# Side-chain swaps in a minibinder against FliT

The target was the flagellar protein FliT from Leeia: MTESIPLTLEQLESLVSRLLEAARGEDWESVHELLPQLVTPLVDDTTAPAVQQRIQSLQQALSQLEPVLRARMRTLQDDLGAVSVAQRVNKAYSPG

The starting design was a 64-residue minibinder: MSEAEREREELRRQRDEVADNNGRLFEIMLEIVDLAQGGRISPEVKEELREANREMVRQLRALP

Co-folded model of the target and the binder:
């Protein structure tokens, strides 16, 4: 019945794990669906050593996503360039 | 609309999607770092990091 618990640290960890898996598998639909769900979790005591270690692990996991997204961006830019060149060549051969 | 034009439009949508995803990733990473610091990262430092990220994205979008 009641499901409106704010995002916990555990839930964020699970989402980040799923996000990394999706990104590495090139499941861009899942990446786009999962990323908006990442929000700052409710944490009672951020000074607790166990909490700090978990936050560090989250930072490390998220940082691994950066090169994956960068590589994706580079691939799309390369593809856009190739299609744009082909389009310019095709337009140059149009009638008239 | 030609097939090449449709393909280019679709690739642009995908590129814009990745750019948006990159922005969201940067924001959550910044907030997680701030959380680890007890919410004490100065707004000036946060803005400097955001500027650096925007510049990197701008450079990636400018590649041929």
């Amino acid at each position: 019945m009641t499901e409106s618990i704010p995002l916990t640290l555990e839930q964020l960890e699970s989402l980040v794990s799923r996000l990394l898996e999706a990104a590495r598998g090139e499941d861009w639909e899942s990446v786009h669906e999962l990323l908006p769900q990442l929000v700052t979790p409710l944490v009672d005591d951020t000074t607790a050593p166990a909490v700090q270690q978990r936050i560090q692990s989250l930072q490390q996991a998220l940082s691994q996503l950066e090169p994956v997204l960068r590589a994706r961006m580079r691939t799309l830019q390369d593809d856009l360039g190739a299609v744009s060149v082909a389009q310019r060549v095709n337009k140059a051969y149009s009638p008239g | 609309m030609s097939e090449a034009e449709r393909e280019r439009e679709e690739l642009r949508r995908q590129r814009d999607e990745v750019a948006d995803n990159n922005g969201r990733l940067f924001e959550i990473m910044l907030e997680i770092v701030d959380l680890a610091q007890g919410g004490r990262i100065s707004p000036e430092v946060k803005e400097e990091l955001r500027e650096a990220n925007r510049e990197m994205v701008r450079q990636l979008r400018a590649l041929p």

The binder laid its first helix along a mostly helical site. Target residues L35, L62, L65, L69, M73, L76 and L80 formed a long hydrophobic strip, bordered by the polar H32, Q59, E66, R72 and Q77. At one end, a target loop contributed L38, V39, P41 and T46. The binder's second helix reached only target M73 and Q77.

All structures and outcomes described here were computed, and none was measured. Each mutant was made from the running best and compared with it.

## L35I

Binder L35, late in the first helix, rested against target P41, T46 and I55. For the L35I mutant, the predicted strength of binding persisted, and leucine stayed. Isoleucine touched the same three residues, suggesting that either shape could cover this patch, although two backbone hydrogen bonds disappeared elsewhere.

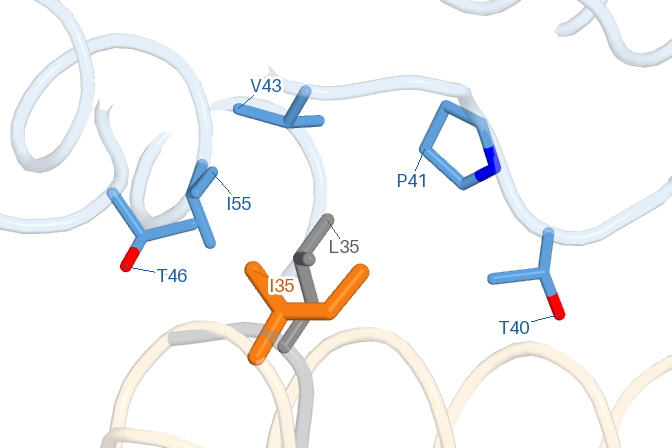
L35I, with the old side chain in gray, the new one in orange, and target T40, P41, V43, T46 and I55 in blue. Throughout, dashed lines are the polar contacts of just the one model drawn; only those that persist from model to model count as bonds in the text.

## L11M

Binder L11, early in the first helix, lay against target D79 and L80. Due to L11M, the modelled interaction was severely undermined, and the swap was dropped. Methionine kept both partners and added target V83, but binder E7, R15 and I28 each lost a contact. The longer side chain may have disturbed the seating of the helix.

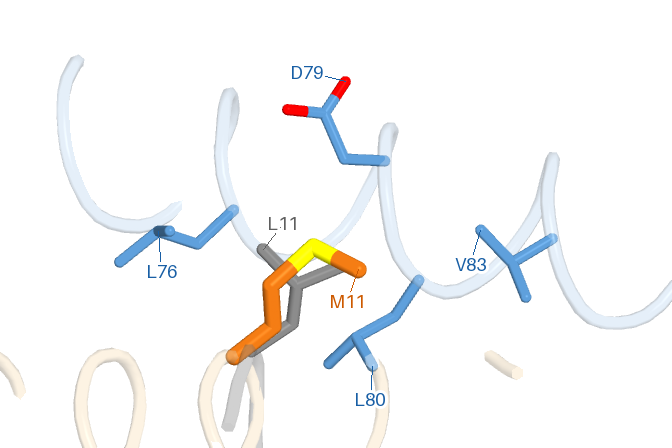
L11M beside target L76, D79, L80 and V83.

## R15E

Binder R15 stretched across target M73, L76, Q77 and L80. For this binder, R15E was predicted to hinder binding greatly, so arginine remained. The binder adopted a different pose, with glutamate touching target L80 and V83 and hydrogen-bonding to S84 and Q87. A shorter, acidic side chain probably could not replace arginine's long aliphatic stem on the hydrophobic strip.

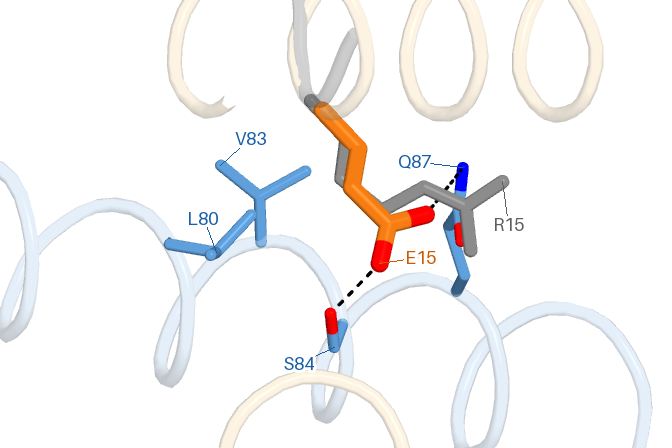
R15E, with the old binder laid onto the new pose, beside target L80, V83, S84 and Q87.

## R12P

Binder R12, within the first helix, touched target L80. Against the running best, the computed outcome for R12P was a loss, and the mutant was set aside. Proline still met target L80, but nearby contacts vanished, including the hydrogen bond from binder R8 to target Q87. Lacking a backbone amide hydrogen, proline may have distorted the helix.

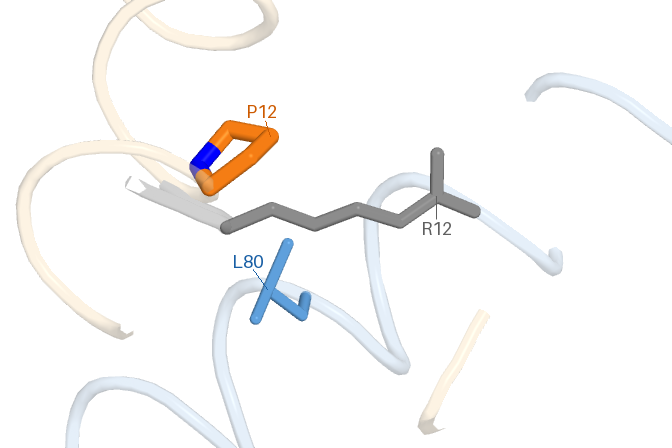
R12P beside target L80.

## P64N

P64, the binder's last residue, only grazed target Q77 and D78. With P64N, the predicted affinity stayed where it was, and proline was retained. Asparagine found no lasting partner, consistent with a chain end that contributed little.

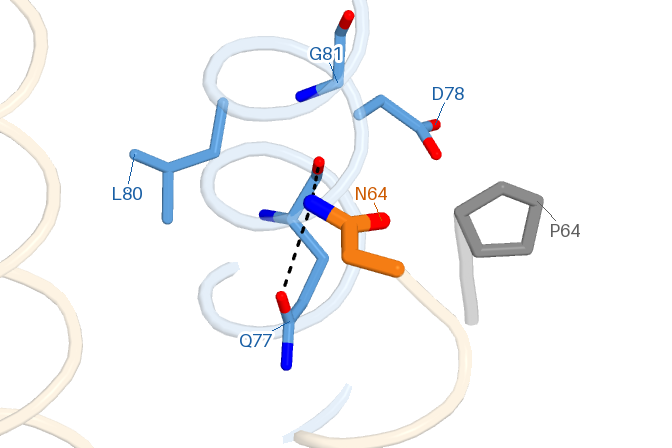
P64N near target Q77, D78, L80 and G81.

## L49A

Binder L49, in the second helix, had no stable contact with the target. The complex bearing L49A was predicted to be tighter, and this mutant became the running best. Alanine made no stable contact either. Elsewhere, binder N22 gained a contact with target L69, while binder L60 and R61 lost their backbone hydrogen bonds to target Q77. The binder's helices may have settled differently, but the contacts did not explain the gain.

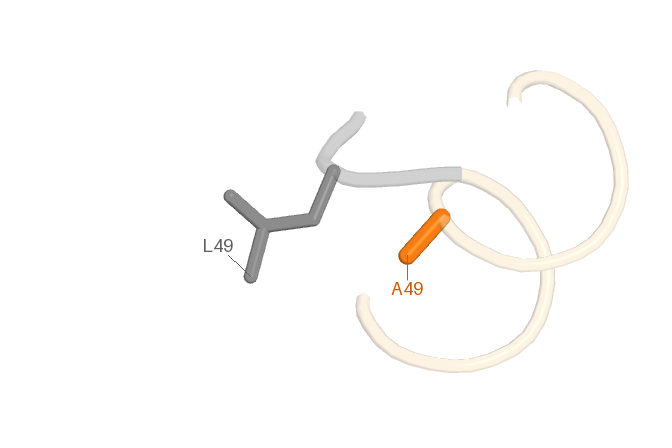
L49A, with no target residue close enough to be drawn.

## L35I again

In the binder now carrying A49, L35 still touched target P41, T46 and I55. For this L35I mutant, the predicted strength of binding shrank, and leucine was kept. Isoleucine again held the same partners, but distant contacts were rearranged, and the one between binder N22 and target L69 was lost. The cost of this swap apparently depended on the rest of the binder, since the local contacts offered no explanation.

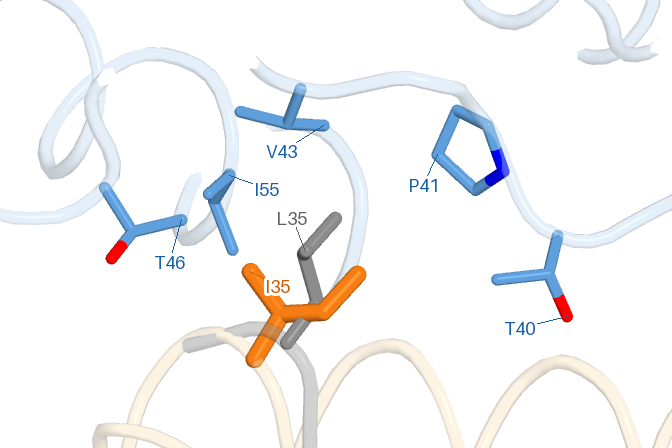
L35I in the A49 binder, beside target T40, P41, V43, T46 and I55.

## V33N

Binder V33 made only glancing contact with target Q59. After V33N, the modelled interaction was undisturbed, and the running best stood. Asparagine formed a hydrogen bond to target Q59, which perhaps only repaid the cost of taking both amides away from water.

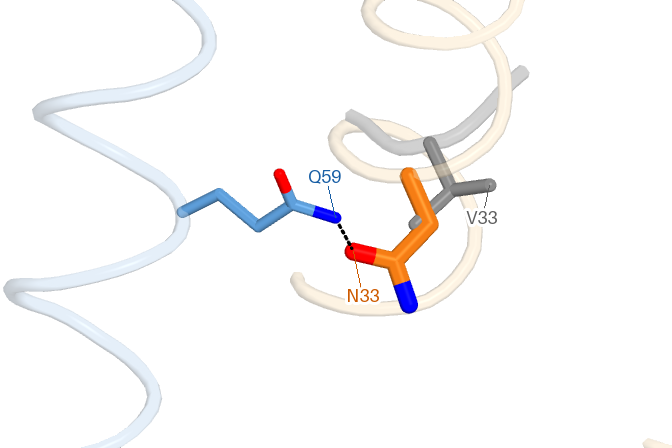
V33N beside target Q59.

## M29R

Binder M29, in the first helix, leaned on target L62 and S63. For this binder, M29R helped predicted binding and was carried forward with L49A. Arginine preserved both contacts and added a salt bridge to target E66. It probably suited this edge of the strip because its stem replaced methionine's packing while its charged tip reached the acid.

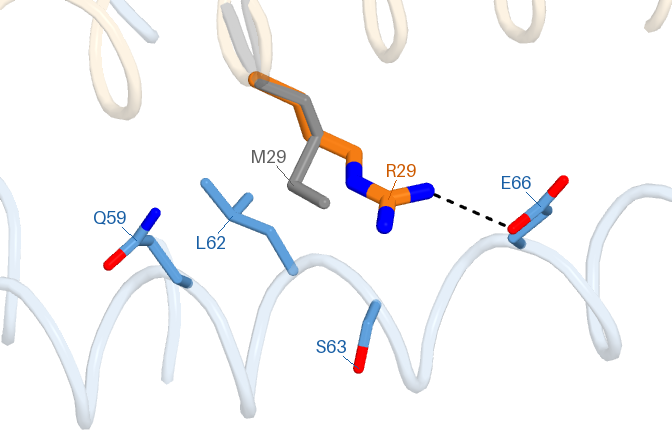
M29R beside target Q59, L62, S63 and E66.

## E17R

Binder E17, midway along the first helix, sat against target H32. Relative to the running best, the predicted outcome for E17R was a loss, and the swap was discarded. Arginine kept that contact and formed a salt bridge with target E29, while binder V18 and R24 gained contacts. These additions did not account for the result, though arginine's bulk or positive charge may have been unwelcome here.

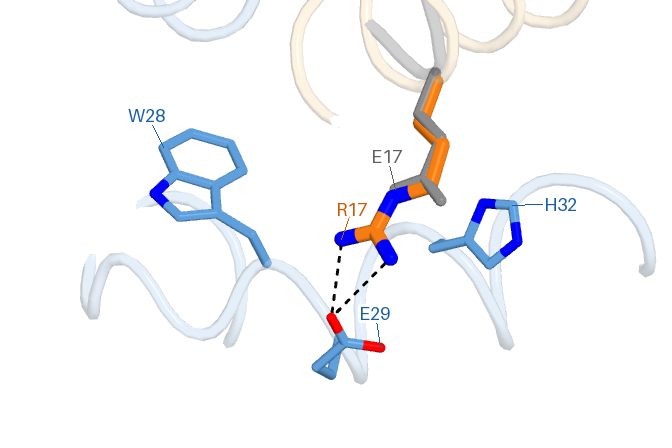
E17R beside target W28, E29 and H32.

## E17Q

Binder E17, still against target H32, was next replaced by its neutral amide. With E17Q, the computed affinity held level, and glutamate remained. Glutamine touched the same histidine, suggesting that the negative charge was dispensable when the side chain kept its size.

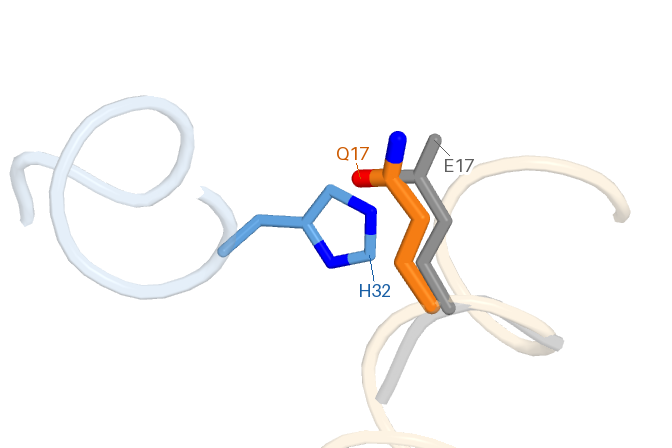
E17Q beside target H32.

## R29V

Binder R29 touched target L62 and S63 and paired with E66. The complex bearing R29V was predicted to be far looser than with the running best, so arginine stayed. Of those partners valine retained only L62, and new contacts elsewhere did not compensate. It seemed to lack both the reach that methionine and arginine shared and the charge that arginine added.

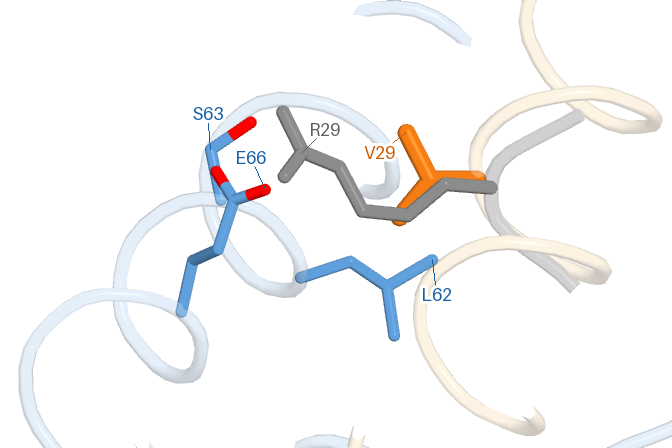
R29V beside target L62, S63 and E66.

## S2L

Binder S2, ahead of the first helix, had no lasting target partner. For the S2L mutant, the expected strength of binding persisted, and serine was kept. Leucine found no partner either, so its hydrophobic surface presumably went unused.

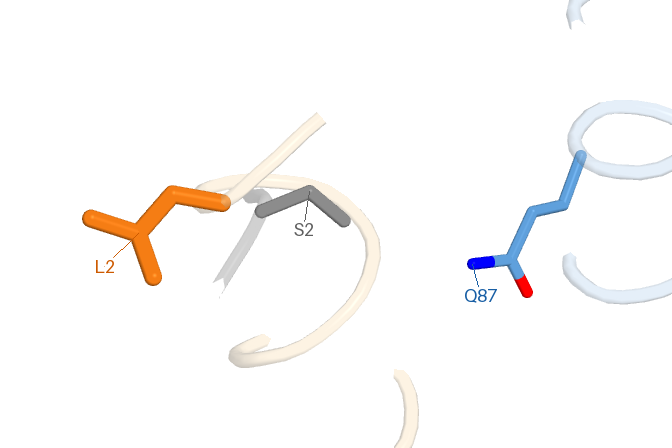
S2L near target Q87.

## N22L

Binder N22, in the middle of the first helix, touched target L69. Due to N22L, the modelled interaction was reinforced, and the swap joined L49A and M29R in the running best. Leucine contacted target L69 and R70, while binder L25 gave up its contact with target L69. A nonpolar side chain probably matched that leucine and the stem of target R70 better than an amide did.

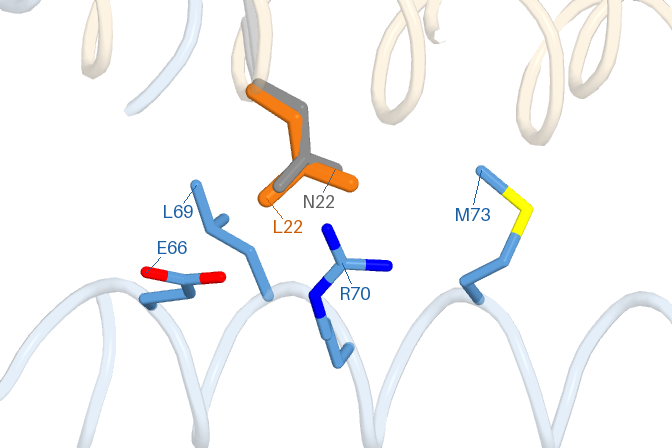
N22L beside target E66, L69, R70 and M73.

## N21D

Binder N21 rested on target L35. For this binder, N21D was predicted to be binding-neutral and was not adopted. Aspartate kept that contact and also touched and hydrogen-bonded to target H32. The cost of partly burying a charge may have offset the new bond.

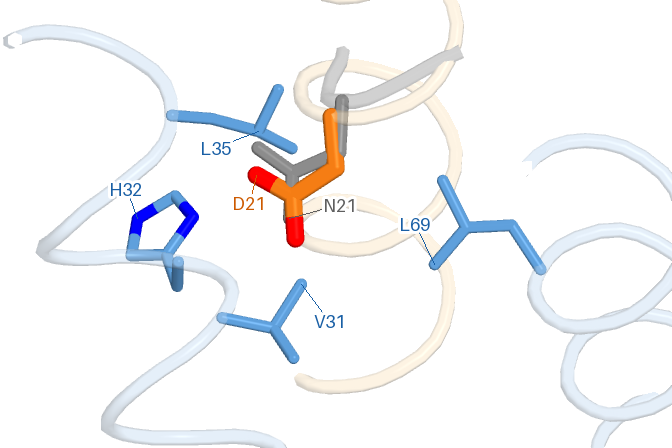
N21D beside target V31, H32, L35 and L69.

## I32V

Binder I32, late in the first helix, lay against target Q59. Compared with the running best, the computed outcome for I32V was a wash, and isoleucine stayed. Valine touched target L58, Q59 and L62, and binder F26 and L35 each gained a contact. The two similar branched side chains apparently served equally well, despite valine's additional neighbors.

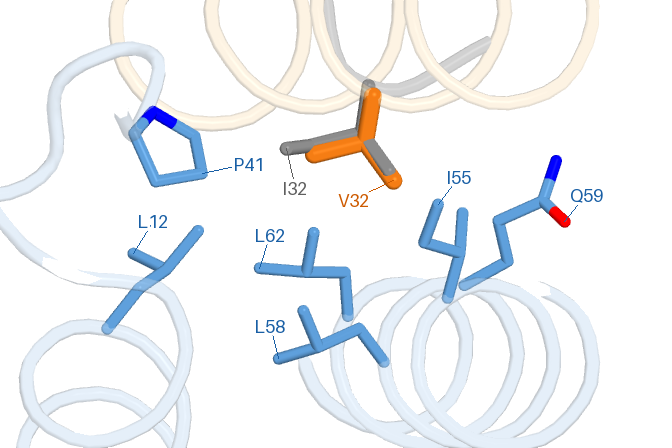
I32V beside target L12, P41, I55, L58, Q59 and L62.

## The final design

The overall best combined N22L, M29R and L49A and was predicted to bind far better than the start: MSEAEREREELRRQRDEVADNLGRLFEIRLEIVDLAQGGRISPEVKEEAREANREMVRQLRALP

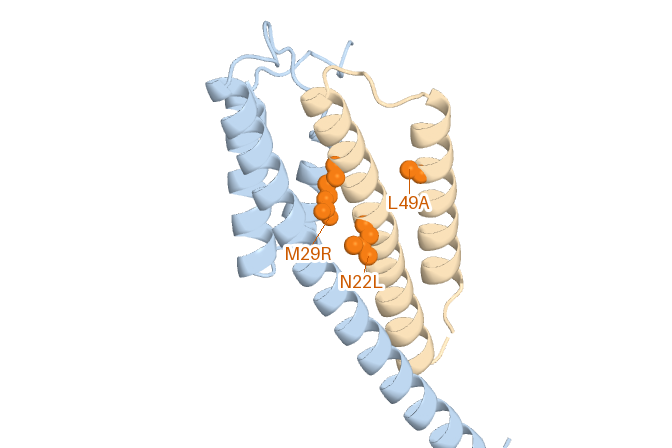
The whole final complex, with the target in pale blue, the binder in pale orange, and binder side chains L22, R29 and A49 as orange spheres.

## What the predictions favored

The predictions favored a long helix covering FliT's hydrophobic strip. At one end, binder L11 and R15 supplied a leucine and a long arginine around target L80. In the middle, binder V18, L22 and L25 presented nonpolar side chains, with leucine preferred to asparagine at position 22. Binder position 29 did best with a long, positive side chain that met both target L62 and E66, and leucine was the safer choice at binder position 35, against the target loop. Away from the interface, alanine was favored over leucine at binder position 49, for reasons that remained unclear.

The predictions argued against methionine at binder position 11, proline at 12, glutamate at 15, arginine at 17 and valine at 29. Swaps at the chain ends and added hydrogen bonds from binder positions 21 and 33 brought no predicted benefit. The favored interface swaps kept their existing packing and extended it with chemistry suited to the neighboring target surface.